The starting design was a 93-residue minibinder set against the N-terminal SAM-like domain of a phage integrase from Eubacteriales. All structures and outcomes described here were computed, and none was measured in an assay.

Target sequence: MYLEDLYSEFLEYMKSEKDASKLTIEAYKRDFNISLDFLAINKIEPNLSNMRTPIIRKYIYYMNSVKKYTSTTLCRRINSLRSFFKFVLSQEYIDKNPMNPITTP

Starting design: SIAEVLSNMSEYNDGVTEEDKKKVEELEKKYGVDKLAEEISKKSGFKEKTLKLWLKWLFTYLVKKLKNDGDKKLDELAKKYVKEFAEFMLQPN

Co-folded model of the target and the binder:
Amino acid sequence: MYLEDLYSEFLEYMKSEKDASKLTIEAYKRDFNISLDFLAINKIEPNLSNMRTPIIRKYIYYMNSVKKYTSTTLCRRINSLRSFFKFVLSQEYIDKNPMNPITTP
Amino acid sequence: SIAEVLSNMSEYNDGVTEEDKKKVEELEKKYGVDKLAEEISKKSGFKEKTLKLWLKWLFTYLVKKLKNDGDKKLDELAKKYVKEFAEFMLQPN
Repeated sequence: MYLEDLYSEFLEYMKSEKDASKLTIEAYKRDFNISLDFLAINKIEPNLSNMRTPIIRKYIYYMNSVKKYTSTTLCRRINSLRSFFKFVLSQEYIDKNPMNPITTP
Repeated sequence: SIAEVLSNMSEYNDGVTEEDKKKVEELEKKYGVDKLAEEISKKSGFKEKTLKLWLKWLFTYLVKKLKNDGDKKLDELAKKYVKEFAEFMLQPN
């Protein structure tokens, strides 16, 4: 199950069920695209089964230490990722939320 | 480097127009992405769909970045980075 397909479902969910603004949808899409960059450079196929906690920790490290995003930007992007996995869990695509062990500073 | 390009593709993937998508499709046809993805897949074990996705992102980056530089420059760098992409994917981890 490819992340791009799931993320398209998530964005439709945000539009229709949560009445998310166009600006929120565009921001979430940008956040997703950065995760795709991370997966590509590390040669990690962008499927749901690869999105486990250790890989997500590496992604957060990448945003913080390689891309050097501000604390505010980093927190917002972590939170959009939490929203995505909450949706994925609610659709029963996964049994366990890989974000659970991850704290936001 | 190709690694630097891959890590920055998201900076150029905002506001992709229909004209941009058409140029990406033209590059995909010109460089035979379907056959190239098949060949890399056989040697590396990556799924063809994944390789096509990454090549689409690479071309989107180039089309957006080189919007004002003309088609000759775009084609020149597309040829270069397609080769570098293939080499990168075939490197051992």

The binder's first helix lay against target Asn33, Ile34, Asp37, Ile41 and Lys67. Its fourth helix reached target Tyr2, Leu36 and the loop from Lys43 to Pro46, while its C-terminal end met target Ile41 and Lys43. Each variant was made from, and compared with, the best design up to that point, called the parent sequence.

## Variant 1

The mutation was leucine 53 to alanine, in the binder's fourth helix, where the leucine only grazed target Tyr2, Glu4 and Pro46. Bearing this substitution, the binder was predicted to bind far less strongly. It could not be placed reliably on the target. Such light contacts hardly explain the loss, though the leucine may have supported the binder's own fold.

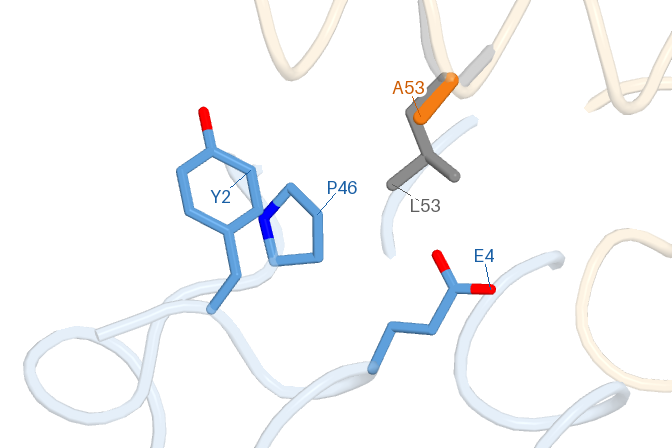
Leucine 53 to alanine, laid onto the parent's pose near target Tyr2, Glu4 and Pro46, with the old side chain gray, the new one orange and target residues blue. Dashes in these pictures mark polar contacts in a single prediction; the discussion ignores those that don't recur across predictions.

## Variant 2

Serine 7 to lysine altered a first-helix residue whose backbone hydrogen-bonded to target Tyr62 and Lys67. In the computed evaluation, it hurt binding badly. No dependable pose emerged, perhaps because a long, positive side chain was unwelcome beside target Lys67.

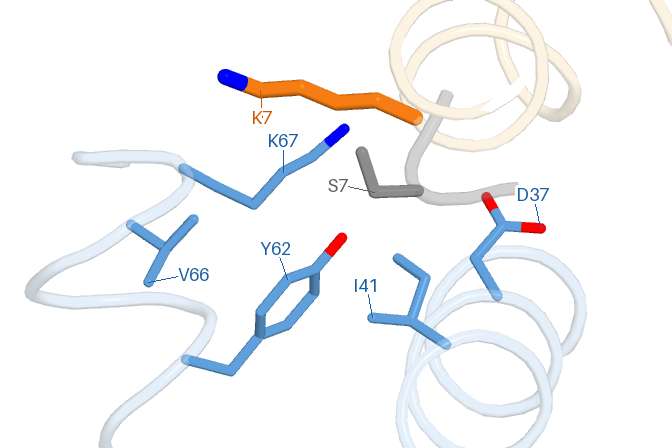
Serine 7 to lysine, with target Asp37, Ile41, Tyr62, Val66 and Lys67.

## Variant 3

Serine 10 to lysine was paired with tryptophan 57 to leucine. The serine, in the first helix, touched target Asn33 and Ile34 and hydrogen-bonded to Asp37; the tryptophan, in the fourth, rested against target Asn33 and Leu36. With both in place, the binder was expected to bind much more loosely. Its position became uncertain, and neither mutation could be blamed alone.

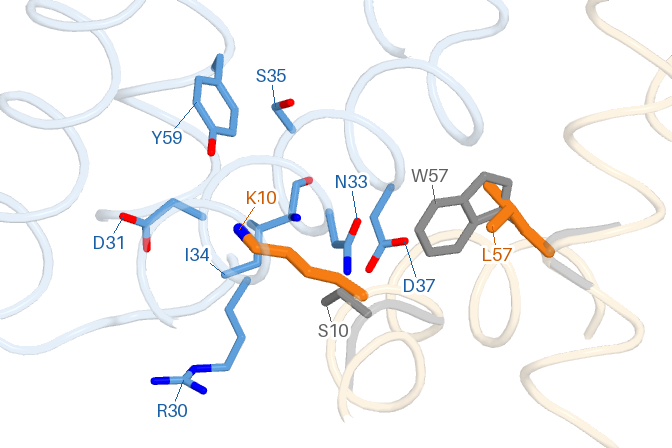
Serine 10 to lysine and tryptophan 57 to leucine, laid onto the parent's pose near target Asn33, Ile34 and Asp37.

## Variant 4

Threonine 50 to valine changed a fourth-helix residue that hydrogen-bonded to target Tyr2 and Glu45 and nestled against them and Pro46. As far as predicted binding went, it was highly detrimental. No trustworthy pose remained. Valine has nearly threonine's shape but lacks its hydroxyl, which suggested that those hydrogen bonds mattered.

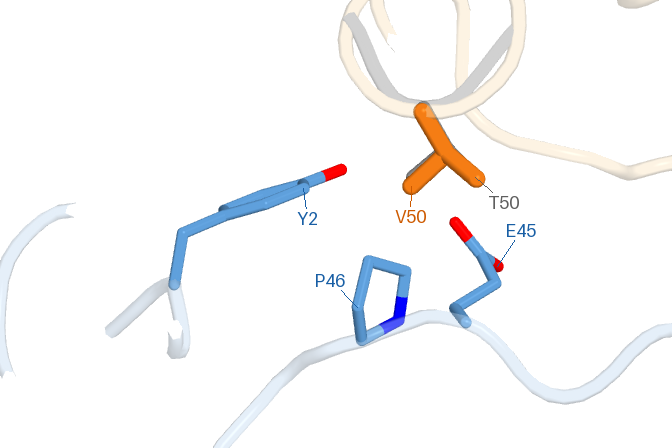
Threonine 50 to valine, laid onto the parent's pose near target Tyr2, Glu45 and Pro46.

## Variant 5

Glutamine 91 to methionine fell in the binder's tail, where the backbone hydrogen-bonded to target Lys43. Modelled binding suffered severely. The variant had no convincing placement. Methionine keeps the same backbone, so the contact did not explain this result.

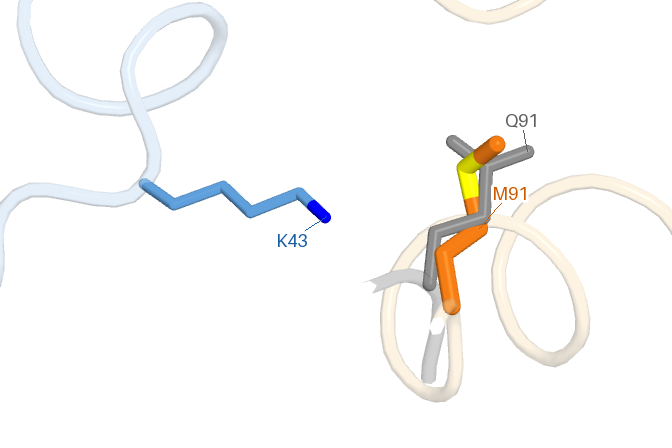
Glutamine 91 to methionine, laid onto the parent's pose near target Lys43.

## Variant 6

Leucine 6 to alanine shortened a first-helix side chain that leaned on target Ile41. The computed verdict was greatly reduced binding. The pose was again unresolved; alanine was probably too short to cover the hydrophobic isoleucine.

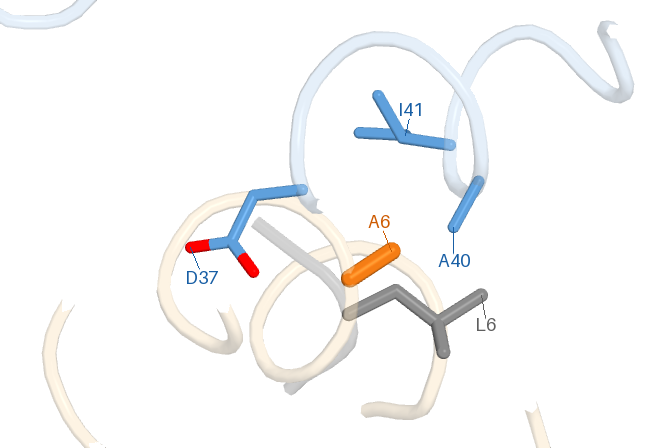
Leucine 6 to alanine, laid onto the parent's pose near target Asp37, Ala40 and Ile41.

## Variant 7

Phenylalanine 46 to leucine replaced a binder loop residue lying against target Lys43 and Glu45. With this substitution, the binder was predicted to bind more strongly, and the variant became the parent sequence.

The leucine only brushed those residues. Binder Thr50 also lost its backbone hydrogen bond to target Tyr2, and binder Trp54 its contact with target Glu45. The contacts therefore did not explain the gain, although a smaller side chain may have let the loop settle more comfortably.

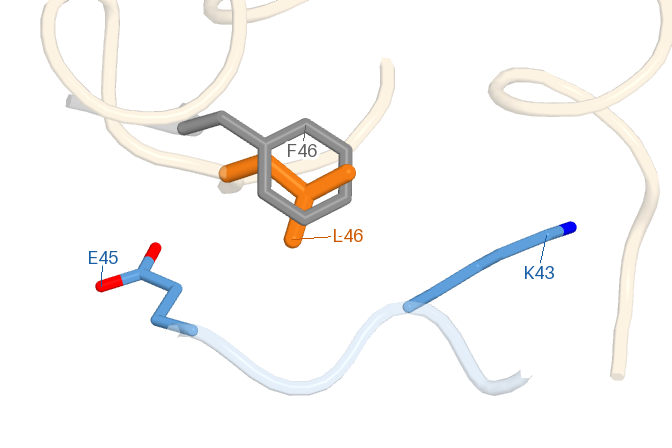
Phenylalanine 46 to leucine, with target Lys43 and Glu45.

## Variant 8

Serine 10 to glutamate replaced a residue that touched target Asn33 and hydrogen-bonded to Asp37 through both backbone and side chain. When binding was modelled, the mutation hurt it greatly. No reliable pose was found. Glutamate would bring extra bulk and a like charge beside the aspartate, and either could have been responsible.

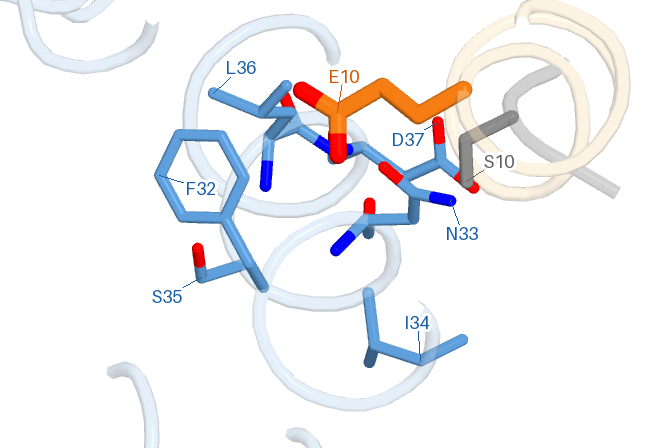
Serine 10 to glutamate, laid onto the parent's pose near target Asn33, Ile34 and Asp37.

## Variant 9

Tryptophan 57 to arginine changed a fourth-helix residue that, in this parent, rested only on target Leu36. Once it was introduced, the binder was expected to bind far more tightly, and this became the parent sequence.

The arginine kept the Leu36 contact, hydrogen-bonded to the side chain and backbone of target Asn33, and formed a salt bridge with target Asp37. Binder Met9 also regained a backbone hydrogen bond to that aspartate. Arginine probably suited this mixed surface because its hydrocarbon stem could lie against the leucine while its charged tip reached polar partners.

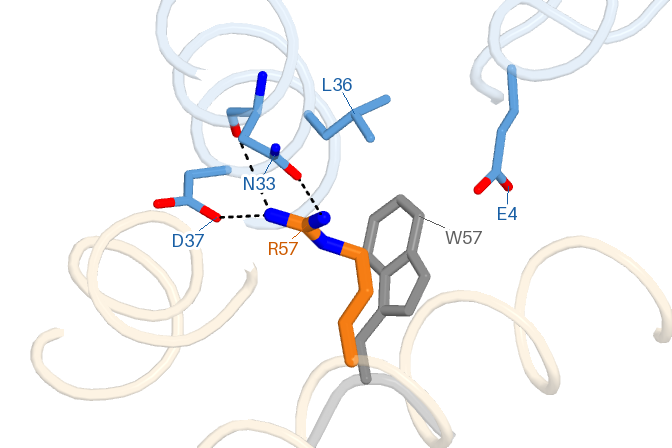
Tryptophan 57 to arginine, with target Glu4, Asn33, Leu36 and Asp37.

## Variant 10

Serine 10 to threonine came with phenylalanine 88 to leucine. The serine met target Asn33, Ile34 and Asp37; the phenylalanine, in the fifth helix, lay against target Ile41 and Lys43. For predicted binding, the pair was detrimental.

The threonine kept the serine's contacts and added hydrogen bonds to the backbone of target Asn33 and Ile34, while the leucine retained only a backbone bond to target Lys43. Binder Asn93 gained a hydrogen bond to that lysine, but binder Met9 lost its bond to target Asp37. Crowding at position 10 or lost packing at 88 could each have contributed.

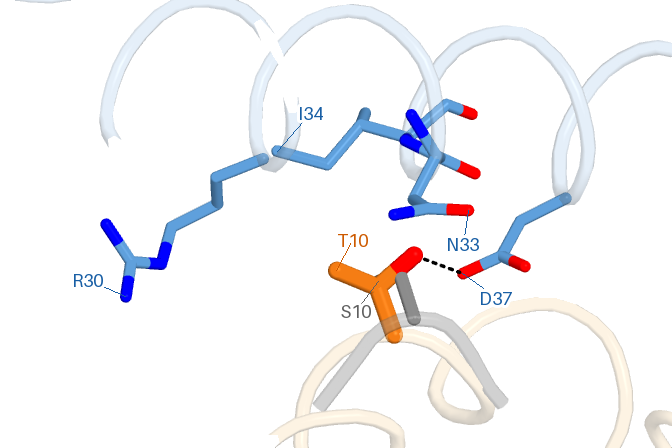
Serine 10 to threonine, with target Arg30, Asn33, Ile34 and Asp37.

## Variant 11

Threonine 50 to isoleucine removed the hydroxyl that bonded to target Tyr2 and Glu45. Computed binding suffered. The isoleucine touched target Tyr2, Glu45 and Pro46 without hydrogen bonding, and binder Ser7 gained a backbone bond to target Tyr62. As with valine, nonpolar contact apparently could not replace the hydroxyl.

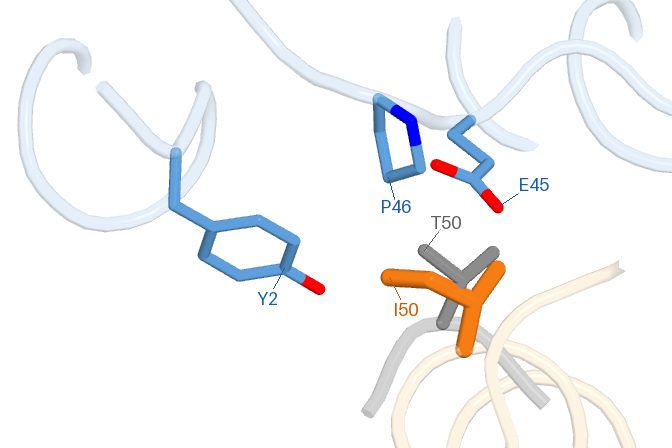
Threonine 50 to isoleucine, with target Tyr2, Glu45 and Pro46.

## Variant 12

Phenylalanine 88 to histidine exchanged the ring lying against target Ile41 and Lys43 for a smaller, polar one. The verdict was essentially unchanged predicted binding, and the parent sequence was kept. The histidine left Lys43 but still touched Ile41 and hydrogen-bonded to its backbone, while binder Asn93 bonded to target Lys43. Gains and losses seemed to balance.

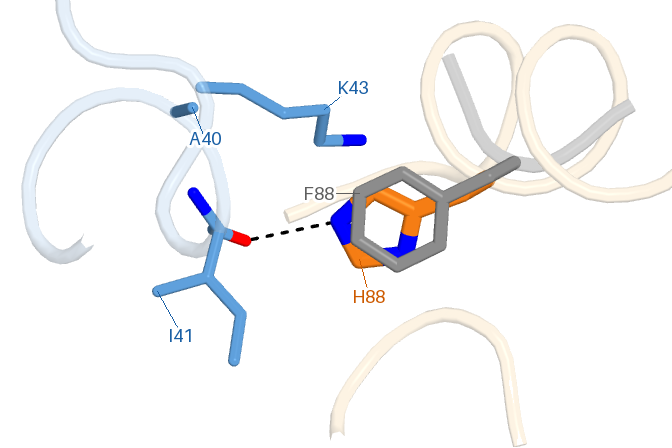
Phenylalanine 88 to histidine, with target Ala40, Ile41 and Lys43.

## Variant 13

Serine 7 to tryptophan accompanied arginine 57 to histidine. The serine touched target Ile41 and bonded through its backbone to Lys67; the arginine engaged target Asn33, Leu36 and Asp37. Bearing both substitutions, the binder was predicted to bind far less strongly.

The tryptophan kept the serine's contacts and added target Val66, but the histidine merely skimmed target Glu4 and Leu36. Losing the arginine's polar bonds was a likely cause, though bulk at position 7 may also have counted.

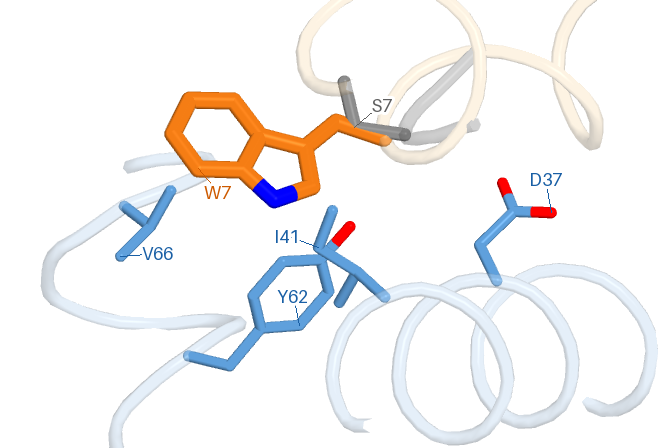
Serine 7 to tryptophan, with target Asp37, Ile41, Tyr62 and Val66.

## Variant 14

Asparagine 93 to threonine changed the binder's last residue, which had only faint contact with target Asn42 and Lys43. In the model, it neither clearly helped nor hurt binding, and it was not carried forward. The threonine settled against target Lys43, but a contact at a presumably mobile chain end may have been worth little.

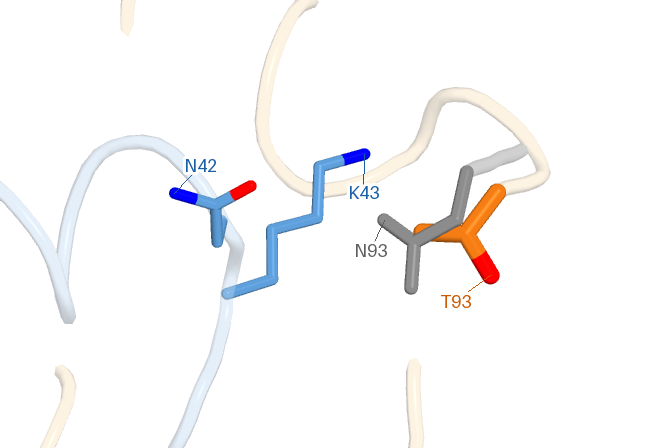
Asparagine 93 to threonine, with target Asn42 and Lys43.

## Variant 15

Lysine 49 to arginine and lysine 64 to arginine were both in the fourth helix. In this parent, binder Lys49 rested on target Tyr2, and binder Lys64 had no lasting target contact. With both introduced, the binder was expected to bind more tightly, and the pair entered the parent sequence.

Binder Arg49 kept the tyrosine contact and formed a salt bridge with target Asp5, as the lysine had in the starting design; binder Arg64 still had no stable partner. Binder Asn13 gained a backbone bond to target Asn33, and binder Asp14 recovered its contact and salt bridge with target Arg30. Arginine's broad charged tip may have held Asp5 better, but neither mutation was tested alone.

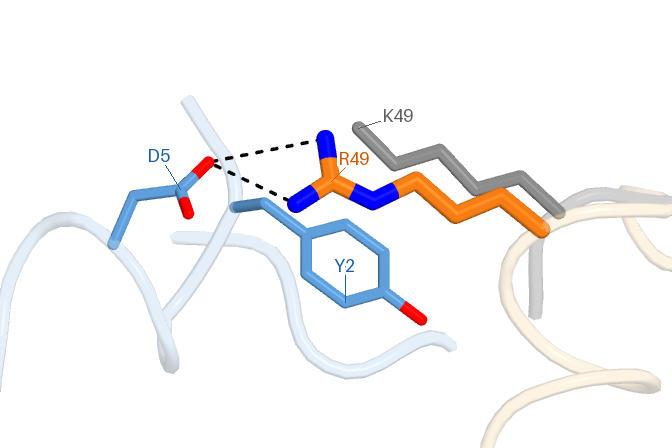
Lysine 49 to arginine, with target Tyr2 and Asp5.

## Variant 16

Leucine 46 to isoleucine was combined with arginine 57 to histidine. The leucine now lay against target Glu45, and the arginine still engaged target Asn33, Leu36 and Asp37. As far as modelled binding went, the combination was detrimental.

The isoleucine preserved the Glu45 contact, whereas the histidine scarcely reached Leu36, and binder Asn13 lost its bond to target Asn33. Histidine is shorter than arginine and mostly uncharged, making it the likelier cause, though it was never isolated.

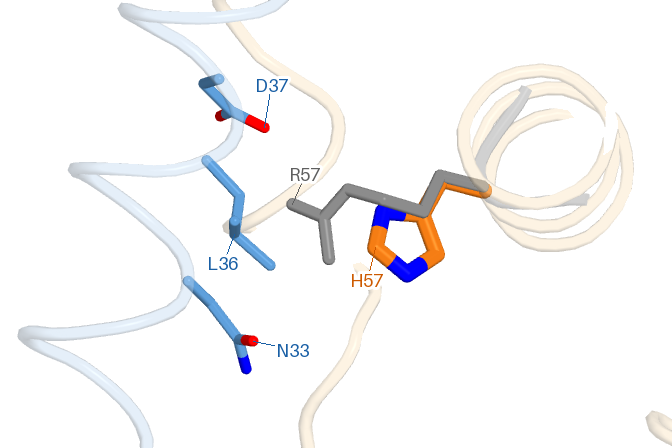
Arginine 57 to histidine, with target Asn33, Leu36 and Asp37.

## Variant 17

Glutamine 91 to asparagine shortened the tail residue whose backbone bonded to target Lys43. Predicted binding was largely unaffected, and the parent sequence stayed. The backbone bond survived. Alongside the methionine result, this hinted that polarity mattered more than length here.

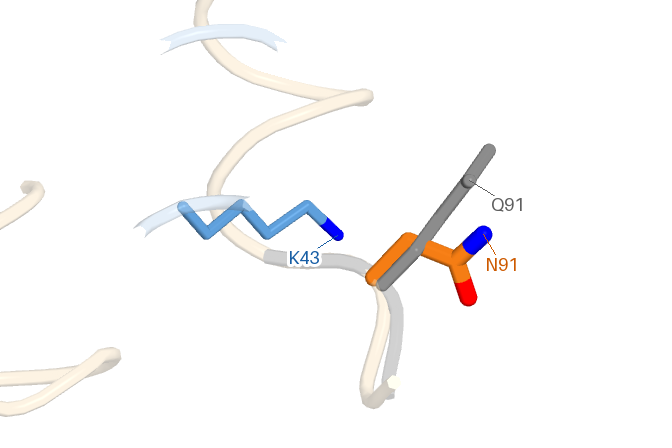
Glutamine 91 to asparagine, with target Lys43.

## Variant 18

Leucine 6 to tryptophan enlarged the side chain covering target Ile41. The computed verdict was reduced binding. The tryptophan reached target Ala40 as well as Ile41, but binder Asn8 and Met9 lost their hydrogen bonds to target Lys67 and Asp37, respectively. The ring may have nudged the helix aside; taken with the alanine result, this suggested that a medium size fitted best.

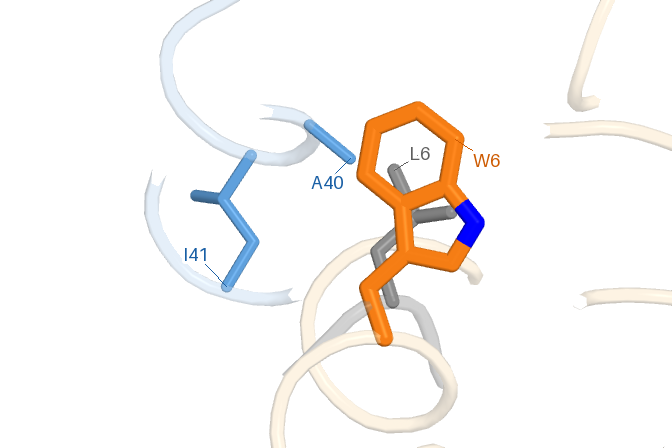
Leucine 6 to tryptophan, with target Ala40 and Ile41.

## Variant 19

Threonine 50 to leucine replaced the residue that hydrogen-bonded to target Tyr2 and Glu45 and touched Pro46. Carrying this substitution, the binder was predicted to bind much less strongly.

The leucine touched target Glu45 and Pro46 but made no hydrogen bonds. Binder Lys47 traded its backbone bond to target Glu45 for a salt bridge, and binder Met89 met target Lys43, while binder Leu46 and Asp14 lost their packing against target Glu45 and Arg30, respectively. Every replacement tried at position 50 lacked the hydroxyl, the likeliest shared reason for their losses.

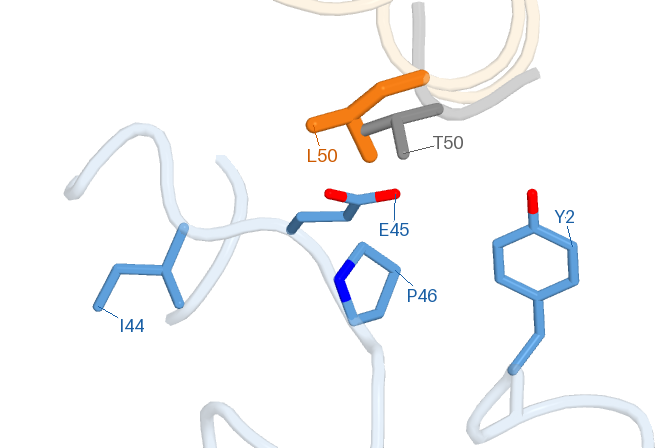
Threonine 50 to leucine, with target Tyr2, Ile44, Glu45 and Pro46.

## The resulting design

The best design was variant 15, which carried phenylalanine 46 to leucine, tryptophan 57 to arginine, lysine 49 to arginine and lysine 64 to arginine. It was predicted to bind far better than the starting design, with a confidently modelled interface.

Final sequence: SIAEVLSNMSEYNDGVTEEDKKKVEELEKKYGVDKLAEEISKKSGLKERTLKLWLKRLFTYLVRKLKNDGDKKLDELAKKYVKEFAEFMLQPN

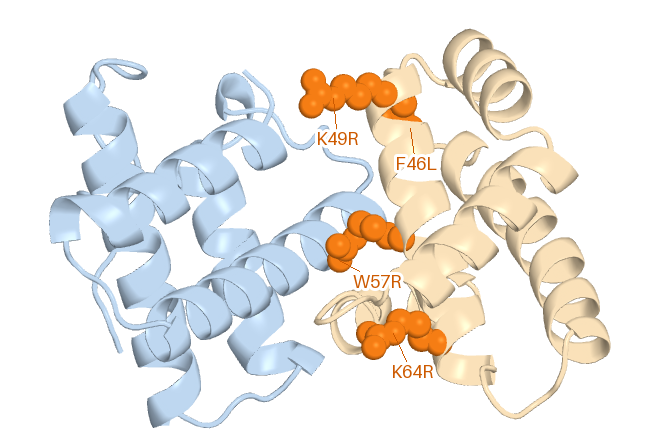
The whole final complex, with the target pale blue, the binder pale orange and side chains that differ from the start shown as orange spheres.

## What this target wants

The predictions favored a long, positive side chain at binder position 57, where arginine spanned target Asn33, Leu36 and Asp37, and threonine at 50, with its hydroxyl bonded to target Tyr2 and Glu45. They favored a medium hydrophobic residue at 6, against target Ile41, small serines at 7 and 10, and leucine at 53. Leucine was preferred to phenylalanine at 46. Arginine at 49, facing target Tyr2 and Asp5, was supported only together with arginine at 64.

Binder Trp54, against target Ala40, Lys43 and Ile44, and binder Asp14, paired with target Arg30, also belonged to the interface but were never varied. The C-terminal end accepted histidine at 88, asparagine at 91 and threonine at 93.

The predictions argued against nonpolar residues at 50, alanine at 6 or 53, tryptophan at 6, lysine at 7, glutamate at 10 and methionine at 91. Histidine at 57 also looked unfavorable, though it was tried only in combination. Added contact counted for little when it came at the expense of existing hydrogen bonds.